# Reshaping a Minibinder Against a Helical, Charge-Rich Surface

## The two chains

The target is a bacterial glutamyl-tRNA amidotransferase, possibly a single domain of it. Enzymes of this family help make correctly charged glutaminyl-tRNA by amidating glutamate already attached to the tRNA.

Target sequence: MSLRERIEHDFHEARKTRQPEELSALRMLKSSLQNAAIEKRGALTDNEALKVVRTEIKRRKESARTYRSAGRAELAEHEEFEQSVYERYLPVAMEVDVLRALVRRVIEDTQAQGAGDTGRVMGSVMQEVAGRVEGNAVKEIVQRELAQRPAAKN

The binder is an 80-residue minibinder.

Starting binder sequence: SWEEFRAALRELRRQGPPFPPPPGAAPPQPMEPDDIEILAEYIEGAPGDPEAHRSAARILRRADVPAQERLLDRLEAAQR

A model of the two together, with the target as the first chain:
Amino acid sequence: MSLRERIEHDFHEARKTRQPEELSALRMLKSSLQNAAIEKRGALTDNEALKVVRTEIKRRKESARTYRSAGRAELAEHEEFEQSVYERYLPVAMEVDVLRALVRRVIEDTQAQGAGDTGRVMGSVMQEVAGRVEGNAVKEIVQRELAQRPAAKN
Amino acid sequence: SWEEFRAALRELRRQGPPFPPPPGAAPPQPMEPDDIEILAEYIEGAPGDPEAHRSAARILRRADVPAQERLLDRLEAAQR
Repeated sequence: MSLRERIEHDFHEARKTRQPEELSALRMLKSSLQNAAIEKRGALTDNEALKVVRTEIKRRKESARTYRSAGRAELAEHEEFEQSVYERYLPVAMEVDVLRALVRRVIEDTQAQGAGDTGRVMGSVMQEVAGRVEGNAVKEIVQRELAQRPAAKN
Repeated sequence: SWEEFRAALRELRRQGPPFPPPPGAAPPQPMEPDDIEILAEYIEGAPGDPEAHRSAARILRRADVPAQERLLDRLEAAQR
């Protein structure tokens, strides 16, 4: 089931079971996904949809922080509620050691030898993490692992 | 109580959205008639629960003014 389909399913369940807070939060998330698809002029991939979800989580965190610093705790709590609803769609976080081991395996499997292979390694790793890790974090580890490899003289 | 809920809603509408809006604030959204009815039932089902009423008020803050007015009209009609 795609990320969009999971969100759509949960939206219909919230309406069917008459859950107004979840319904409201999911309607806003659906609107954000629809706007992104319009801007792209096409259907979103799961990775693109996950990027929208992560952006909405970041926005909810920023809004909550602003409301709290202004003494508006009730408004901040609502932003945090919406954040928690959206966080349900994030993949399970991958431990750094697990990610590092995956990166090393891909480097070996693709016979990558240095920084010039970063893009090829990135493509394979991003496919395997399936959105469990942000691309910037993966890129940083890929670059570090490629830089740490001894020069092959075989 | 009902009067406390109505006072909280009037205060929420009087305050309006924070200015300037915080980064990433969502614009007010319309509510479908079914969404309005679901929210009305939620409020009516918890008449003595101030937390449920505050939660409902927070949902209304996300809603545009026509949706807020329709909910208030629906709740006032139910009191008659």

Structures and binding changes alike came from a structure prediction model; nothing was measured in the lab.

## The site

The target offered a mostly helical surface, rich in charge. R15, R18, R27, R59, R60 and R72 supplied positive charge, while E21, E62, E74, E79 and E82 supplied negative charge. Between them lay less polar spots: P20, M28, Y67 and L75.

The binder met this surface in three stretches. In its proline-rich loop, P18 and P22 lay against target Y67, and the backbones of P23 and G24 hydrogen-bonded to target S63 and R60. In its second helix, I38, L39 and Y42 gathered around target P20, while D35 and E41 formed salt bridges with target R27 and R18. In its third helix, R58 paired with target E74, R62 paired with target E79 and E82, and R61 rested on target L75.

Each step below tested a mutation on the template, the best design so far by prediction. A mutation was carried forward only if the prediction improved.

## Step 1: P18G/G24A

The predicted outcome of P18G/G24A was a complex essentially unchanged in stability, so the template stayed as it was. Both residues sit in the binder's loop. P18 had covered target Y67, and G18 made only glancing contact there. A24 kept the backbone hydrogen bond to target R60 and added contact with R59. The small loss and small gain may have offset each other, but the pair was not separated.

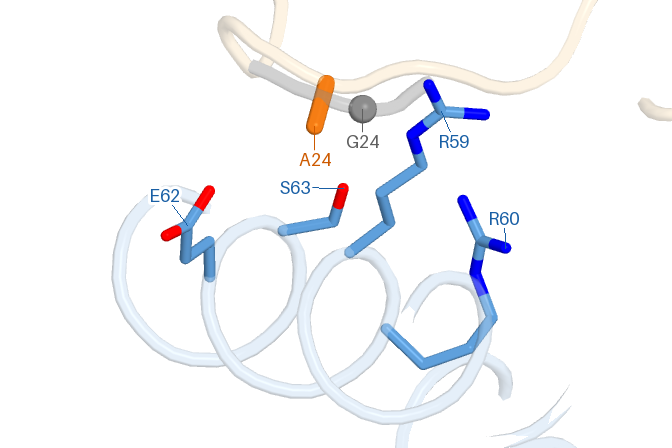
Close-up of G24A, with the old side chain in gray, the new one in orange and target residues R59, R60, E62 and S63 in blue. Each close-up shows one of several predicted models, with close polar atoms joined by dashes; the text goes by what most predictions agree on, which may be fewer bonds.

## Step 2: E37R

Adding E37R to the binder was expected to make binding no different, and the template was kept. This second-helix residue had no lasting contact with the target as glutamate, and gained none as arginine. Reversing its charge therefore probably had little to act on.

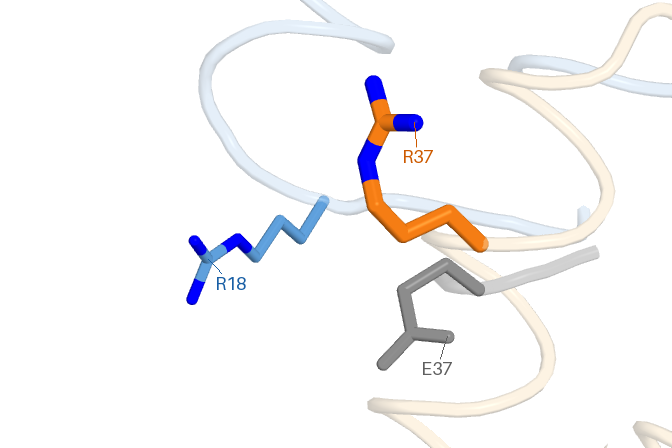
Close-up of E37R, with target residue R18.

## Step 3: L39K

Set against the template, L39K was predicted to underperform it, and was dropped. L39, in the second helix, had rested on target P20; the model could not place K39 with confidence. That contact had also vanished in steps 1 and 2 without penalty, so the likelier problem is a charged side chain beside a nonpolar proline.

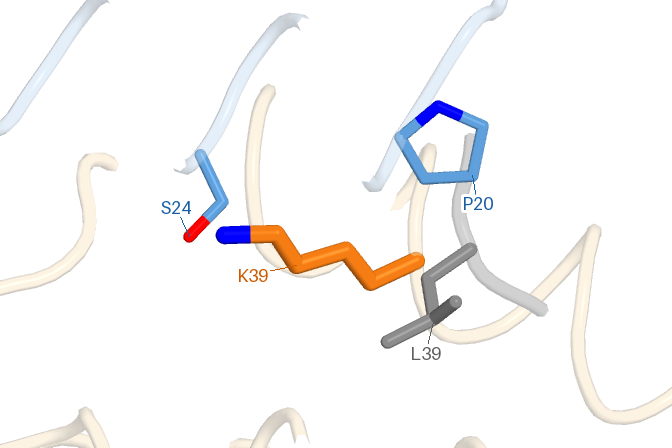
Close-up of L39K, with target residues P20 and S24.

## Step 4: R62I

R62I was predicted to be unfavorable for binding, and the template stood. In the third helix, R62 had paired with target E79 and E82 and lain against M28, despite having the like-charged R60 nearby. I62 had no reliable placement. Isoleucine has no charge to offer the two glutamates, which probably accounts for the loss.

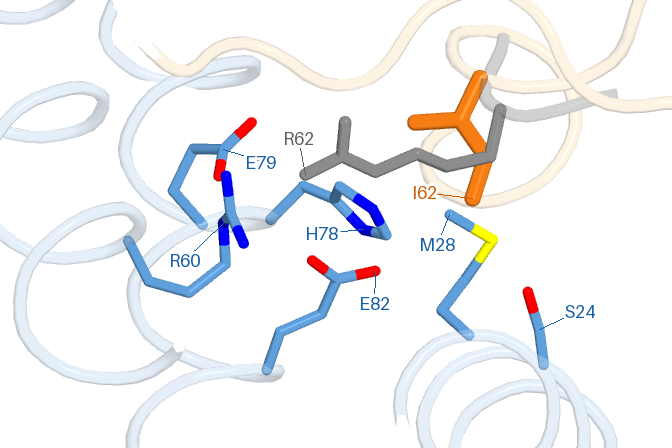
Close-up of R62I, with target residues S24, M28, R60, H78, E79 and E82.

## Step 5: E32R/E41P

Following E32R/E41P, the binder was predicted to bind more weakly, so neither mutation was kept. E32, in the loop, had touched target R27, and E41, in the second helix, had formed a salt bridge with target R18. Neither replacement was modelled confidently. Both changes removed a negative charge near a target arginine, a plausible reason for the decline, though their shares cannot be divided.

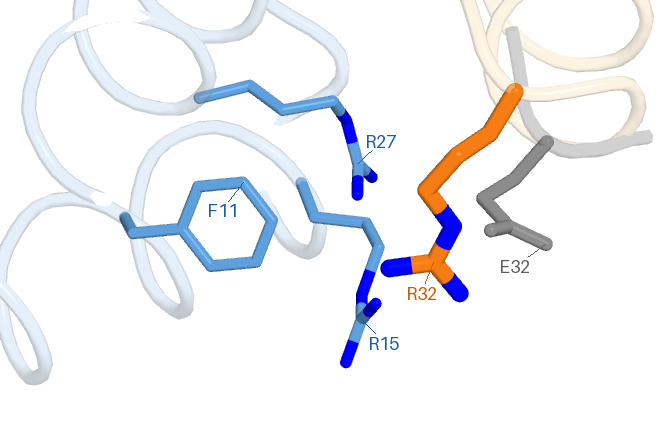
Close-up of E32R, laid onto the earlier design's pose, with target residues F11, R15 and R27.

## Step 6: R61K

With R61K installed, the binder was predicted to be equivalent to the template, which was retained. This third-helix residue had lain against target L75. K61 stayed there and added a salt bridge with target E74. Lysine preserves the positive charge, which fits the lack of harm; the contacts do not show why the extra salt bridge brought no gain.

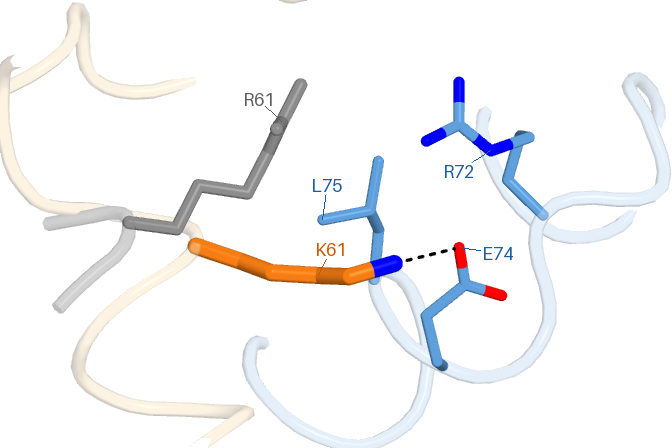
Close-up of R61K, with target residues R72, E74 and L75.

## Step 7: A25L/R54W

The predicted outcome of A25L/R54W was a less stable complex, and the template was not altered. A25, in the loop, had only brushed target S63, while R54, in the third helix, had lain against target E74. Neither L25 nor W54 could be positioned with confidence. Both new side chains are bulkier and nonpolar or largely so, which may suit this polar neighborhood poorly, but the pair does not show which one did the damage.

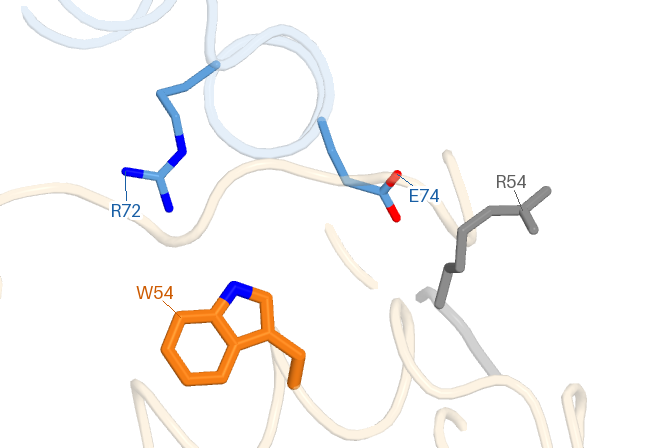
Close-up of R54W, laid onto the earlier design's pose, with target residues R72 and E74.

## Step 8: L39R

Adding L39R to the binder was expected to make binding weaker, and it was not carried forward. As in step 3, a nonpolar side chain beside target P20 gave way to a long, positively charged one, and the model again offered no trustworthy placement. The matching result strengthens the inference that positive charge is poorly suited here.

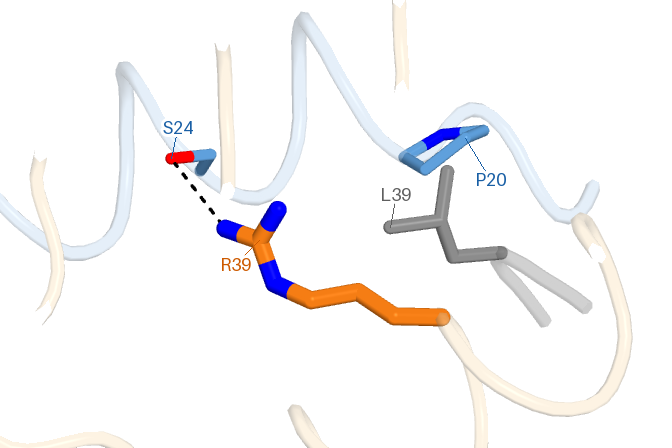
Close-up of L39R, with target residues P20 and S24.

## Step 9: I38E

Set against the template, I38E was predicted to match it, so the template stayed. I38, in the second helix, had touched target R15, R18 and P20. E38 kept only R15, now through a salt bridge, while the neighboring L39 and E41 lost their contacts with target P20 and R18. The new charge pair may have compensated for what was lost.

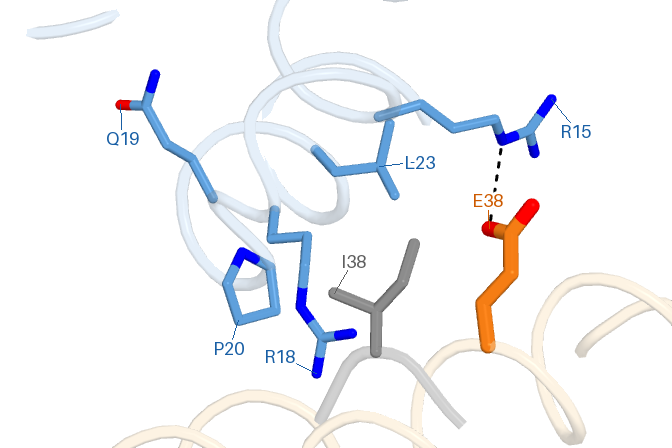
Close-up of I38E, with target residues R15, R18, Q19, P20 and L23.

## Step 10: R54N

R54N was predicted to be neutral for binding, and the template was kept. R54 had lain against target E74; the shorter, uncharged N54 held no lasting contact. In this version of the binder, that contact seems to have contributed little.

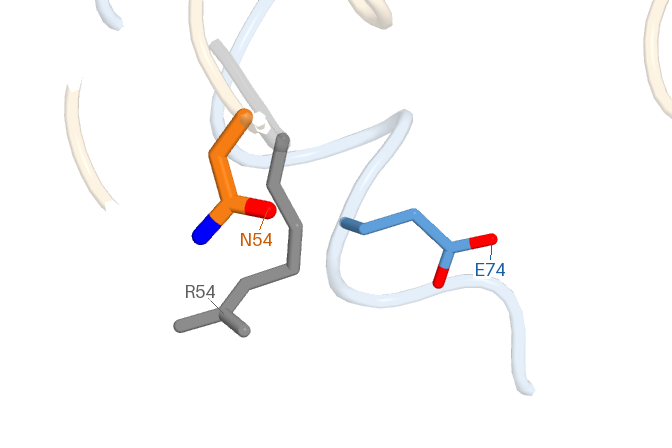
Close-up of R54N, with target residue E74.

## Step 11: G24S/Y42F

Following G24S/Y42F, the binder was predicted to bind more strongly, and both mutations entered the template. In the loop, S24 kept the backbone hydrogen bond to target R60, while its side chain added hydrogen bonds to S63 and to the backbone of R59. In the second helix, F42 stayed against target P20, as the tyrosine had. Elsewhere, the binder's L12 met target L75 and Q15 engaged R72. Serine's added polar group is a likely contributor, but Y42F was never tested alone.

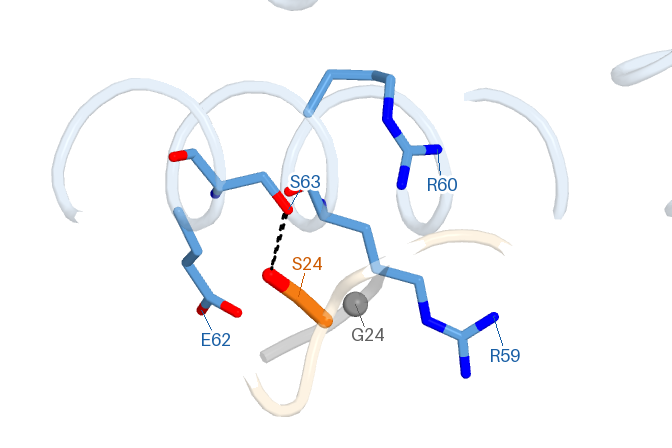
Close-up of G24S, with target residues R59, R60, E62 and S63.

## Step 12: I38E

With I38E installed in the new template, the binder was predicted to be far inferior, and the mutation was rejected. I38 again touched target R15, R18 and P20, but this time E38 had no dependable placement. The contacts do not explain why a swap tolerated in step 9 became so costly once S24 and F42 were present.

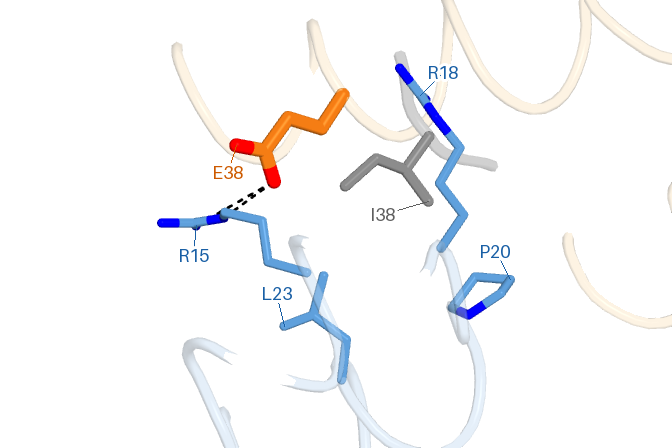
Close-up of I38E on the new template, with target residues R15, R18, P20 and L23.

## Step 13: A26Q

The predicted outcome of A26Q was a more stable complex, and Q26 joined the template. This loop residue stayed against target M28 and gained a hydrogen bond to S32, which alanine's side chain cannot make. Nearby, P23 gained contacts with target R59, E62 and S63, although S24 lost its hydrogen bonds to the backbone of R59 and to R60. The added polar reach probably helped, along with a resettled loop.

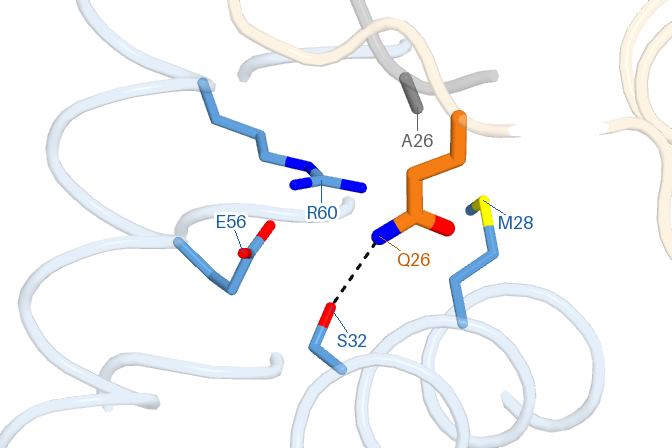
Close-up of A26Q, with target residues M28, S32, E56 and R60.

## Step 14: E37W/I38E

Adding E37W/I38E to the binder was expected to make binding much weaker, and neither change was kept. W37 found no lasting contact where E37 had only grazed target R18. E38 formed a salt bridge with target R15 but gave up R18 and P20, and P23 lost its contacts with R59, E62 and S63. Step 12 makes I38E a reasonable suspect, though W37 may have contributed.

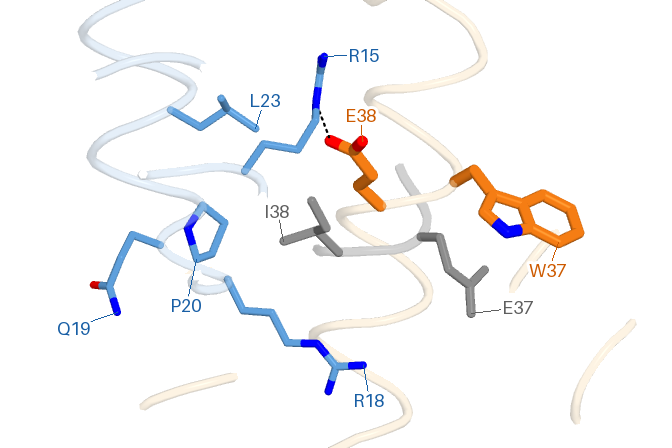
Close-up of E37W and I38E, with target residues R15, R18, Q19, P20 and L23.

## Step 15: P18I

Set against the template, P18I was predicted to outperform it, and I18 was carried forward. In the loop, P18 had covered target Y67; I18 covered both Y67 and T66, and the neighboring P22 also reached T66. A salt bridge between the binder's D35 and target R15 was lost. Isoleucine's larger nonpolar surface probably explains the gain.

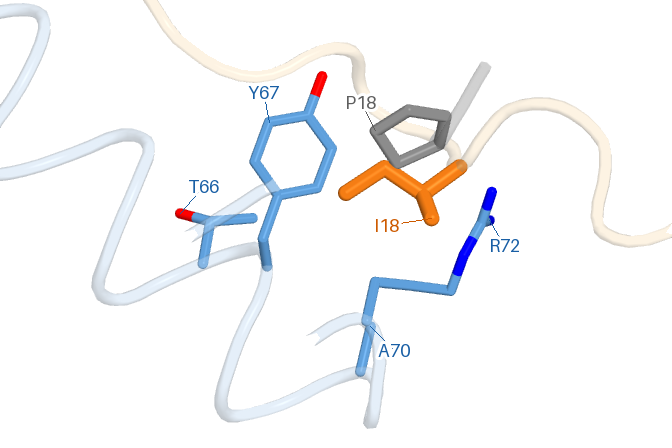
Close-up of P18I, with target residues T66, Y67, A70 and R72.

## Step 16: R62E

R62E was predicted to be strongly unfavorable for binding, and the template stood. R62 had formed salt bridges with target E79 and E82. E62 kept contact with M28 and gained a hydrogen bond to H78, but put negative charge beside those same two glutamates. Repulsion between like charges is the likely reason.

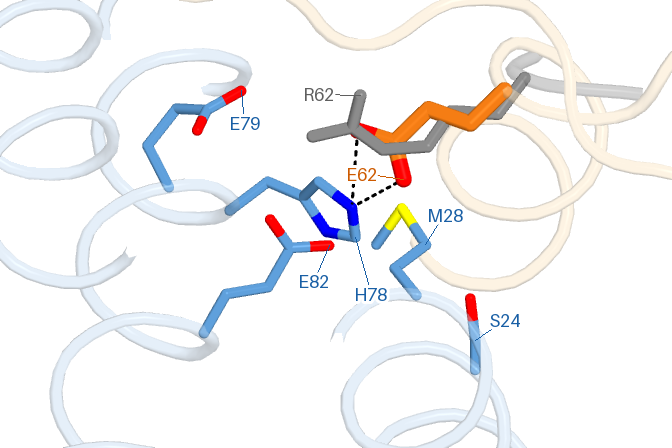
Close-up of R62E, with target residues S24, M28, H78, E79 and E82.

## Step 17: Q15E

Following Q15E, the binder was predicted to bind more weakly, and Q15 was retained. This first-helix residue had held target R72 through hydrogen bonds from both its backbone and its side chain. E15 stayed against R72 and formed a salt bridge, but those hydrogen bonds were gone. The charge pair apparently did not make up for them.

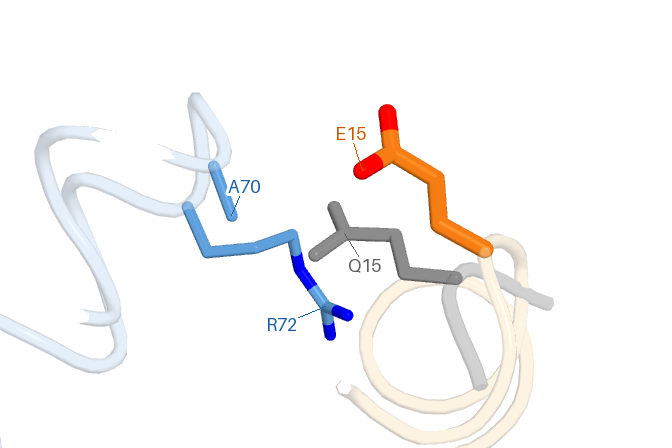
Close-up of Q15E, with target residues A70 and R72.

## Step 18: P23L/E41L

With P23L/E41L installed, the binder was predicted to be far inferior, and both mutations were dropped. In the loop, L23 kept contact with target R59 and E62 but lost S63. In the second helix, L41 only skimmed target R18, where E41 had formed a salt bridge. Losing that charge pair may have hurt, but the two changes were not tested apart.

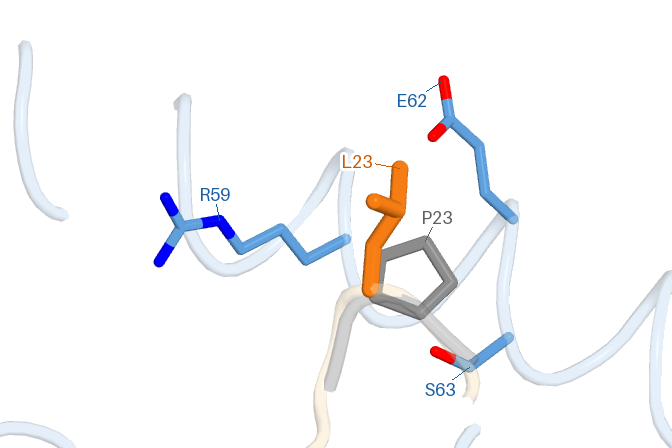
Close-up of P23L, with target residues R59, E62 and S63.

## The final design

The best design by prediction was the template from step 15, carrying P18I, G24S, A26Q and Y42F. It was predicted to be far better than the starting binder, with a confidently modelled interface.

Final binder sequence: SWEEFRAALRELRRQGPIFPPPPSAQPPQPMEPDDIEILAEFIEGAPGDPEAHRSAARILRRADVPAQERLLDRLEAAQR

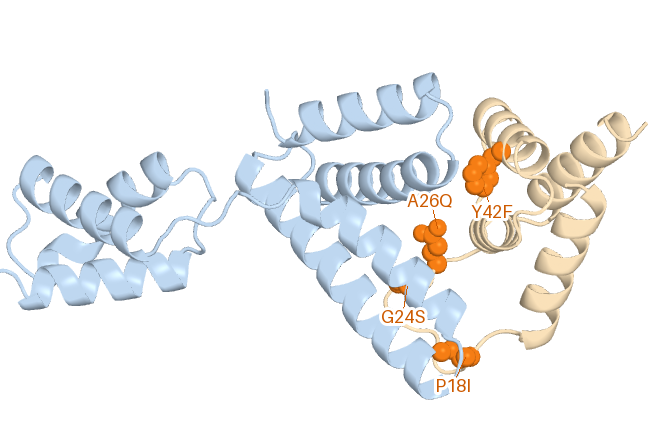
The whole final complex, with the target in pale blue, the binder in pale orange and the side chains that differ from the start as orange spheres.

## What this target wants from a binder

The predictions favor a loop that combines nonpolar cover with small polar groups. Position 18 favors a branched nonpolar side chain over target T66 and Y67; proline did less well, and glycine, tested only in a pair, brought no gain. Serine at 24 and glutamine at 26 look favorable near target S63 and M28, though serine arrived with Y42F, and glutamine's hydrogen bond to S32 was absent from the final model's steady contacts. P23 is best left alone, with the caution that its replacement was tested only alongside E41L.

Around target P20, the second helix favors nonpolar residues. Position 39 should avoid lysine and arginine. Position 38 is safest as isoleucine: glutamate was tolerated at first, but not in the improved binder. Phenylalanine suits position 42, though its own effect is unknown. A glutamate at 41 facing target R18 seems worth keeping, on evidence from paired changes only.

The third helix favors positive charge facing target glutamates. Position 62 gives the clearest case: arginine suits E79 and E82, while isoleucine and especially glutamate do not. Position 61 accepts arginine or lysine. Position 54 tolerated asparagine in the starting binder, and its tryptophan variant remains ambiguous. In the first helix, glutamine at 15 is favored over glutamate against target R72, a reminder that an added salt bridge does not guarantee stronger predicted binding.